Antibody recognition of Immunity protein 53 from Cohaesibacter

A surface that mixes carboxylates with hydrophobic side chains makes competing demands on a binder. Covering the nonpolar groups is favorable, but it can strip water from the charges beside them. Immunity protein 53 from Cohaesibacter presents such a site, built largely from β-strands, to the antibody Fv examined here.

Target sequence: MNVSKIEAWFKDRCDGDWEHQGGITIETTDNPGWYILIEFDDLKHGVDSTIKERNILRSDSDFIMFNYQKEAQSLEISCGVNNLSEALEIFLGLED

Starting antibody: VH: DVQLQESGPGLVKPSQSLSLTCTVTGYSDISRYPQNWIRQFPGNKLEWMGYISTSGRLIYNPSLKSRISITRDTSKNQFFLQLNSVTTEDTATYYCAITRHMIMYWGQGTLVTVSA VL: DIVLTQSPTIMSVSPGEKVTLTCSASSSDLIFNLYWYQQKPGSSPKVWIYSAVFLASGVPARFSGSGSGTSYSLTISSMEAEDAASYFCLQYGSLPYTFGGGTKLELK

Backbone model:
Amino acid sequence: MNVSKIEAWFKDRCDGDWEHQGGITIETTDNPGWYILIEFDDLKHGVDSTIKERNILRSDSDFIMFNYQKEAQSLEISCGVNNLSEALEIFLGLED
Amino acid sequence: DVQLQESGPGLVKPSQSLSLTCTVTGYSDISRYPQNWIRQFPGNKLEWMGYISTSGRLIYNPSLKSRISITRDTSKNQFFLQLNSVTTEDTATYYCAITRHMIMYWGQGTLVTVSA
Amino acid sequence: DIVLTQSPTIMSVSPGEKVTLTCSASSSDLIFNLYWYQQKPGSSPKVWIYSAVFLASGVPARFSGSGSGTSYSLTISSMEAEDAASYFCLQYGSLPYTFGGGTKLELK
């Protein structure tokens, strides 16, 4: 995963207003793993309710779970310790 | 250790408003995770009432949309429930909760009885 | 609204018996967005299993979660007295969030 893809995603959405409400939060979890919150404030995202079809369960430590709520304009992702890059690449692939 | 505590009147008359406060301790900023209200009726049925999202969006259960208001005061680490025009069918134990990393953590609960 | 159906409403089991609690959904679009809560009398619900399969912190290893589509289960490999409680499922996949009616698990 090249972090410059995340930088490009963020930069493309900044217009002086959007970045006050939209964005990405990445936190570690005590499961352990990663939690990713992506907040949208426009119609530019390619995420819809079908993102949960991308949910992956390979093992207790190798998983990705998506939860998109259109009304809240948010995408939540929970994943294993080694799944951060994979989860973000799935998300970025939907933005096309 | 995060603690949530509900407070407010335990008895409310029909047609009045139910108002509850959730006070959160052990966590410095409640706005980082969605703030929820849930109720449990006699007979144990649970109903999610609504939440404030991390971005401040209000999402209510459609069953309550015209009667419910959820607000917050982040400077006091508190959030609030108001339910208008109550009837005896609103008698329940009311819980506040926060959703941290897609997991809901609940307060202690407070019984509110709606009775003439 | 997604309806979650839990049966039976009450289950009595002897110590050491295997327990299986079920939660059936009216829609198959949960895809692991299913949670289990344990509630003892006089207490609030506590998260027990999250994302259908993962044990919450402090939950004994005798518990497990499984399921997909419209059918989810909580299993206790060997019943202990402390496991007597009510168990609720919660779907987190679609607003409004909804709960099952619960199963009260009693020690025989």
């Amino acid at each position: 995963m090249n972090v410059s893809k995340i930088e490009a995603w963020f930069k493309d959405r900044c217009d002086g207003d959007w970045e006050h409400q939209g964005g990405i939060t990445i936190e570690t979890t005590d499961n352990p793993g990663w939690y990713i919150l992506i907040e949208f404030d426009d119609l530019k995202h390619g995420v819809d309710s079908t993102i949960k079809e991308r949910n992956i369960l390979r093992s207790d430590s190798d998983f990705i779970m998506f939860n998109y709520q259109k009304e809240a304009q948010s995408l939540e992702i929970s994943c294993g310790v080694n799944n951060l890059s994979e989860a973000l690449e799935i998300f970025l692939g939907l933005e096309d | 250790d995060v603690q949530l505590q509900e407070s407010g009147p335990g008895l409310v008359k029909p047609s009045q408003s139910l108002s509850l406060t959730c006070t959160v301790t052990g966590y410095s900023d409640i706005s980082r995770y969605p703030q929820n209200w849930i109720r449990q009726f006699p007979g144990n049925k649970l109903e999610w009432m609504g939440y404030i999202s991390t971005s401040g969006r209000l999402i209510y259960n459609p069953s309550l949309k015209s009667r419910i208001s959820i607000t917050r005061d982040t400077s006091k680490n508190q959030f609030f429930l108001q339910l208008n025009s109550v009837t005896t069918e609103d008698t329940a134990t009311y819980y506040c909760a926060i959703t941290r990393h897609m997991i809901m953590y609940w307060g202690q609960g407070t019984l509110v009885t709606v009775s003439a | 609204d997604i309806v979650l159906t839990q049966s039976p409403t009450i289950m009595s089991v002897s110590p050491g018996e295997k327990v299986t609690l079920t939660c059936s959904a009216s829609s198959s679009d949960l895809i692991f967005n299913l949670y289990w809560y344990q509630q003892k009398p006089g207490s609030s619900p506590k998260v027990w299993i999250y994302s259908a399969v993962f044990l919450a912190s402090g939950v004994p290893a005798r518990f497990s979660g499984s399921g997909s589509g419209t059918s989810y289960s909580l299993t206790i490999s060997s019943m202990e007295a402390e496991d007597a409680a009510s168990y609720f499922c919660l779907q987190y996949g679609s607003l409004p969030y909804t709960f099952g009616g619960g199963t009260k698990l009693e020690l025989k």

All structures and binding outcomes here are computational estimates, and none has been measured. Antibody residues carry H: for the heavy chain or L: for the light chain, and target residues have no prefix. Numbering is sequential along each chain. Each design is made from, and compared with, the best sequence so far, called the parent sequence.

1. H:Y33F + H:R57K alters two partners of acidic residues. H:Y33 in CDR-H1 hydrogen-bonds to E27, while H:R57 in CDR-H2 forms a salt bridge with D41 and rests against A72 and Q73. Predicted affinity is essentially unchanged, and the parent sequence stays. The phenylalanine makes no steady contact, and the lysine loses D41 but keeps the packing and hydrogen-bonds to Q73. Neither lost interaction appears indispensable.

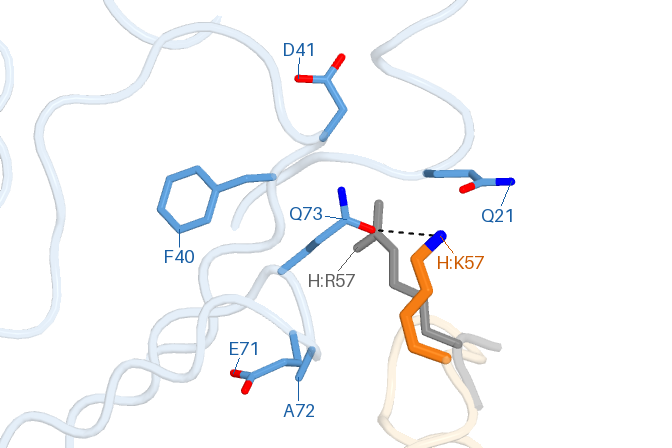
H:R57K is shown with the old side chain in gray, the new one in orange, and target residues including D41, A72 and Q73 in blue. Each close-up shows one of several predicted models, with close polar atoms joined by dashes; only those that persist from model to model count as bonds in the text.

2. H:M102Y replaces a CDR-H3 methionine lying against Y35 and E76. The mutation is expected to reduce affinity and is dropped. Tyrosine keeps both neighbors and reaches N67, while L:I31 loses its contacts with K52, E53 and N55. A rigid ring may fit here less easily than a flexible chain, shifting the wider interface.

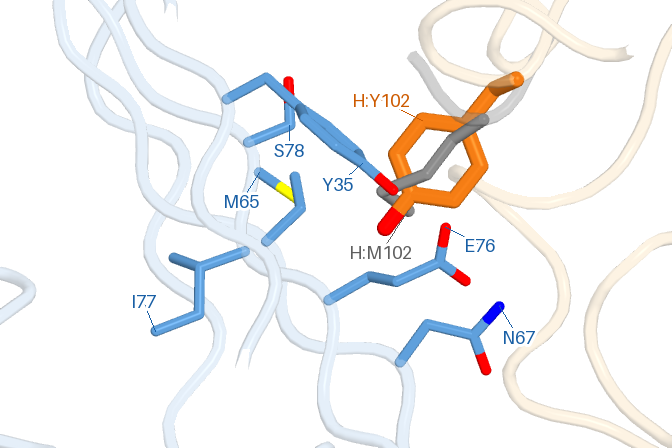
H:M102Y appears beside target residues Y35, N67 and E76.

3. H:P34F + L:F32Y changes a CDR-H1 proline with no steady target contact and a CDR-L1 ring resting on L57 and M65. The pair is expected to enhance affinity and enters the parent sequence. H:F34 now packs against E76, and L:Y32 retains both hydrophobic partners. The added heavy-chain packing is a plausible cause, although the two mutations are not tested separately.

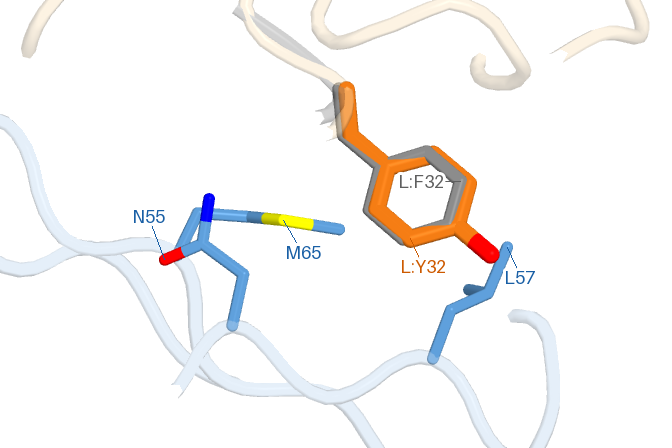
L:F32Y is drawn with target residues N55, L57 and M65.

4. H:S55N exchanges a CDR-H2 serine that holds E39 through backbone and side-chain hydrogen bonds. Little change in affinity is predicted, so serine remains. Asparagine preserves both bonds and adds packing on E39, suggesting that either small polar residue can serve.

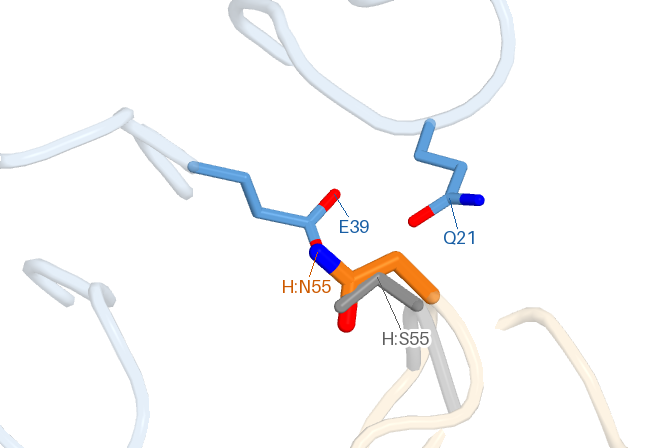
H:S55N is shown near target residues Q21 and E39.

5. L:D29S + L:Y50V replaces a CDR-L1 aspartate that grazes K52 and a framework tyrosine that packs against and hydrogen-bonds to N31. Expected affinity holds level, and neither mutation is kept. Serine still only skims K52, and valine loses N31, while L:Y97 gains a hydrogen bond to N67. The N31 contact may be minor, or its loss may be compensated.

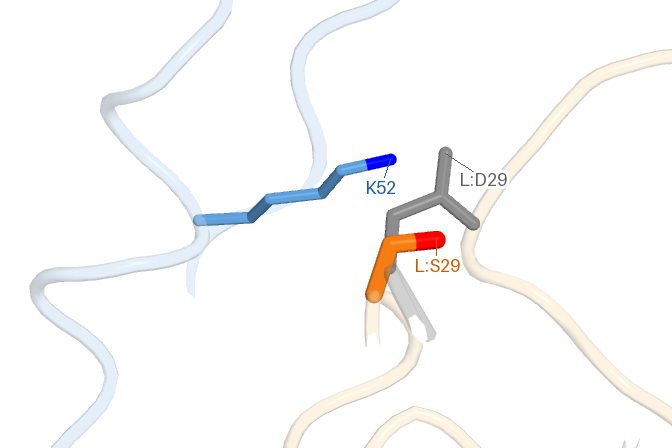
L:D29S appears with target residue K52.

6. H:R32H + L:L95D changes the CDR-H1 arginine salt-bridged to E27 and the CDR-L3 leucine lying on Q69. This design is expected to reduce affinity and is set aside. Histidine finds no steady partner, and aspartate only brushes Q69 and E71. Losing the ion pair, or trading packing for a negative charge near E71, could each be responsible.

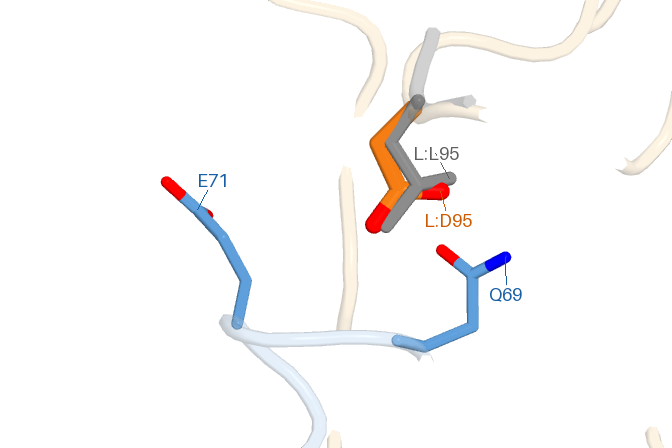
L:L95D is drawn beside target residues Q69 and E71.

7. H:S55F + H:R57M replaces the serine bonded to E39 and the arginine that now packs on A72 and Q73 and hydrogen-bonds to the latter. With no appreciable shift in predicted affinity, the parent sequence stands. Phenylalanine keeps the backbone bond and covers Q21, G22 and E39, whereas methionine touches only A72. New packing may offset the lost polar contacts.

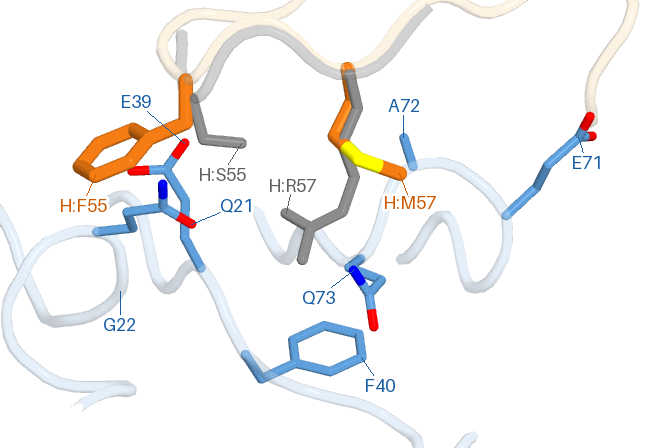
H:S55F + H:R57M is shown with target residues including Q21, E39, A72 and Q73.

8. H:T54I + H:M102D alters a CDR-H2 threonine that touches L37 and hydrogen-bonds to E39, along with the methionine against Y35, E76 and S78. The combination is expected to reduce affinity greatly and is discarded. Isoleucine keeps L37 but loses the bond. Aspartate bonds to S78 yet sits close to E76, which loses its hydrogen bond from L:Y92. Carboxylate repulsion and lost methionine packing are the likeliest causes, though isoleucine may contribute.

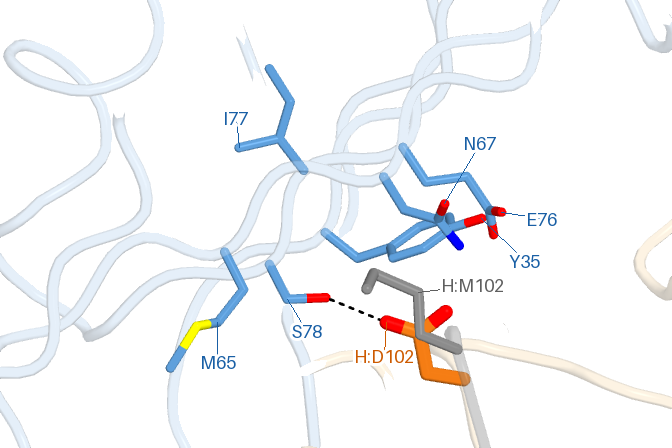
H:M102D appears among target residues Y35, E76 and S78.

9. H:H101V removes a CDR-H3 histidine that hydrogen-bonds to E27 and lies against T29 and Y35. Reduced affinity is expected, so histidine is retained. Valine keeps Y35 but otherwise contacts N67, E76 and S78, and the salt bridge from H:R100 to D30 disappears. The histidine probably helps position the loop in a way that these new contacts cannot replace.

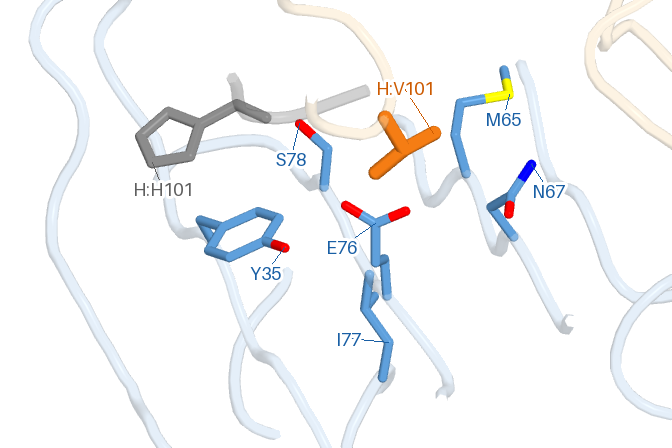
H:H101V is shown near target residues Y35, N67, E76 and S78, with the old antibody superimposed on the new pose.

10. H:F34Y + H:Y51E changes the ring against E76 and a CDR-H2 tyrosine against A72. Together they are expected to reduce affinity, and neither is carried forward. H:Y34 still packs on E76, but H:E51 scarcely reaches A72. Lost packing and another negative charge facing an acidic surface could explain this, although the added hydroxyl cannot be excluded.

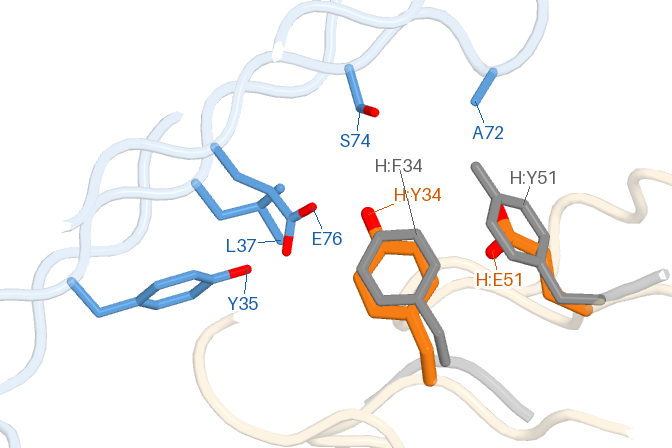
H:F34Y + H:Y51E is drawn with target residues including L37, A72 and E76.

11. L:S94R + L:L95W replaces adjacent CDR-L3 residues, a serine that skims Q69 and the leucine packed against it. Affinity is predicted to stay much the same, leaving the parent sequence in place. Arginine has no steady contact, and tryptophan only grazes E71. The extra bulk apparently finds little to engage.

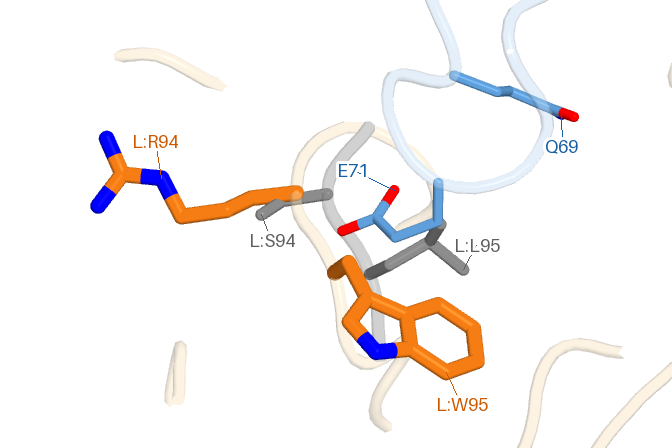
L:S94R + L:L95W appears near target residues Q69 and E71.

12. L:I31G + L:Y97F changes a CDR-L1 isoleucine that packs on E53 and N55, with a backbone bond to N55, and a CDR-L3 tyrosine in marginal contact with N67 and Q69. Enhanced affinity is expected, and this design becomes the parent sequence. Both new residues make only faint contact, but L:Y32 gains packing on N55, L:N33 on N67 and L:F54 on M65. Trimming the side chains may let their neighbors settle closer, though neither mutation can be credited alone.

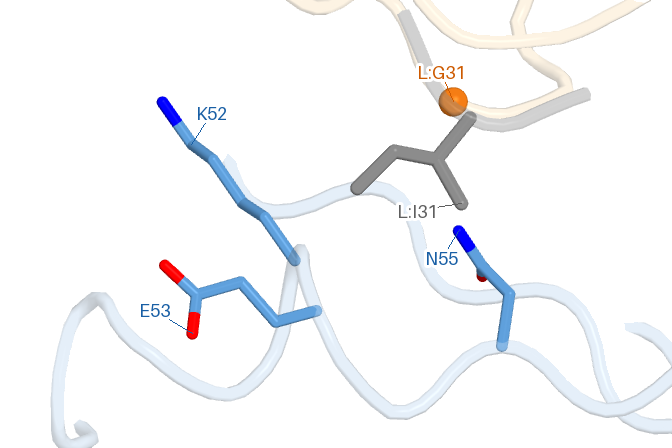
L:I31G is shown with target residues K52, E53 and N55.

13. H:S55K + L:F97L replaces the serine hydrogen-bonded to E39 and the phenylalanine that brushes Q69. The design is predicted to be neutral for affinity and is not adopted. Lysine lies against E39 without forming a salt bridge, and leucine remains at the fringe of Q69. A nearby opposite charge does not seem sufficient for a gain.

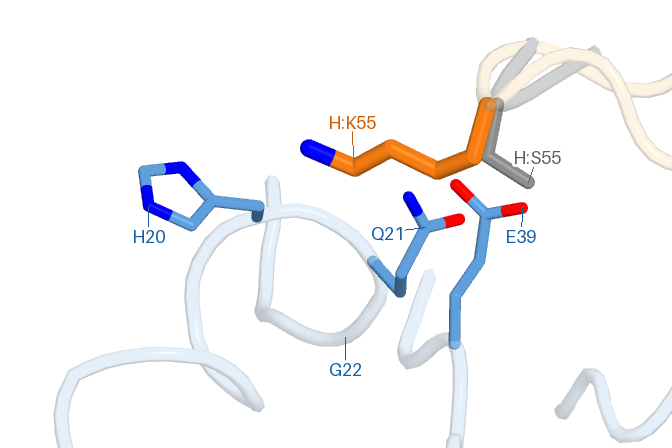
H:S55K is drawn beside target residues H20, Q21, G22 and E39.

14. H:T54P exchanges the threonine that rests on L37 and hydrogen-bonds to E39. It is expected to enhance affinity and joins the parent sequence. Proline keeps L37 and gives up the bond, while H:S55 gains packing on Q21 and H:R57 bonds to the Q73 backbone. By restricting the antibody backbone, proline may favor a loop shape that suits the site.

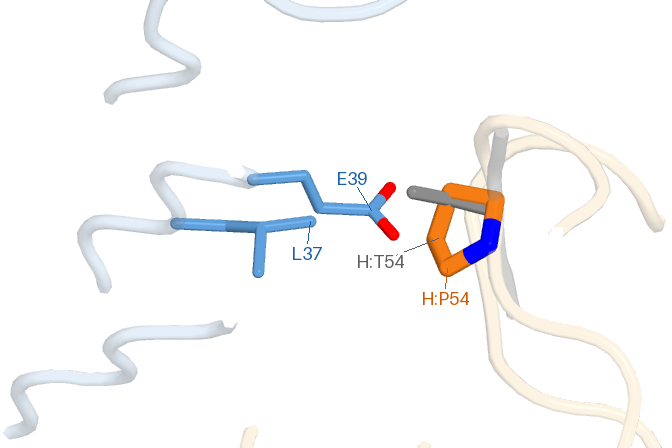
H:T54P appears with target residues L37 and E39.

15. L:S94K changes the serine at the edge of Q69. Expected affinity is about the same, and serine stays. Lysine also only grazes Q69, which suggests, as arginine did, that this position is peripheral.

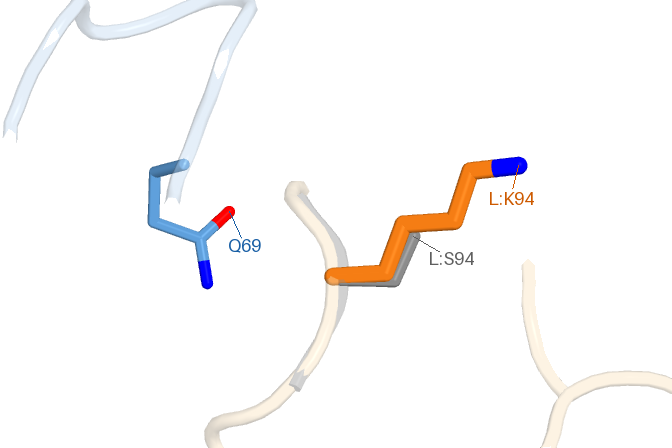
L:S94K is shown beside target residue Q69.

The best design overall is design 14, which carries H:P34F + H:T54P + L:I31G + L:F32Y + L:Y97F. These mutations are expected to enhance affinity greatly over the starting antibody, and the interface is predicted with confidence.

Final antibody: VH: DVQLQESGPGLVKPSQSLSLTCTVTGYSDISRYFQNWIRQFPGNKLEWMGYISPSGRLIYNPSLKSRISITRDTSKNQFFLQLNSVTTEDTATYYCAITRHMIMYWGQGTLVTVSA VL: DIVLTQSPTIMSVSPGEKVTLTCSASSSDLGYNLYWYQQKPGSSPKVWIYSAVFLASGVPARFSGSGSGTSYSLTISSMEAEDAASYFCLQYGSLPFTFGGGTKLELK

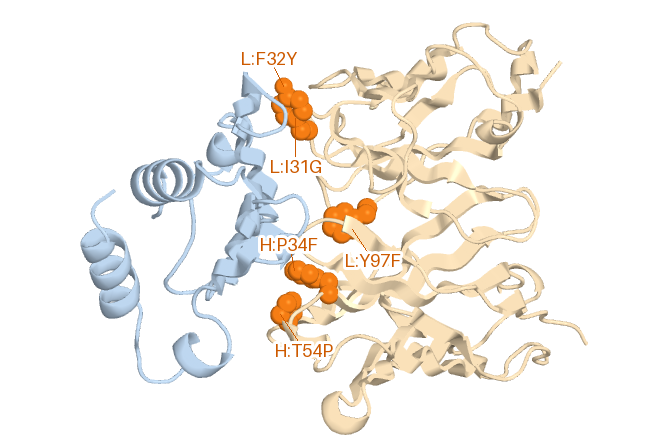
The whole final complex is shown with the target in pale blue, the antibody in pale orange, and side chains that differ from the start as orange spheres.

The predictions favor a binder that keeps histidine at H:101, against E27, T29 and Y35, and flexible, uncharged methionine at H:102, against Y35 and E76. Single mutations support both choices, as well as proline at H:54 beside L37. In the final model, H:R32 and H:R100 pair with E27 and D30, H:F34 covers L37 and E76, and L:Y92 engages N67 and E76. The rings of L:Y32 and L:F54 cover the hydrophobic patch around L57 and M65. Glycine at L:31 is favored together with phenylalanine at L:97, while H:55, H:57 and L:94 appear tolerant of varied side chains.

The predictions disfavor tyrosine at H:102, valine at H:101, and the designs that add a carboxylate at H:102, H:51 or L:95, although each of those acids comes with a second mutation. On this acidic surface they favor uncharged packing supported by arginine salt bridges, with no added negative charge near E71 or E76.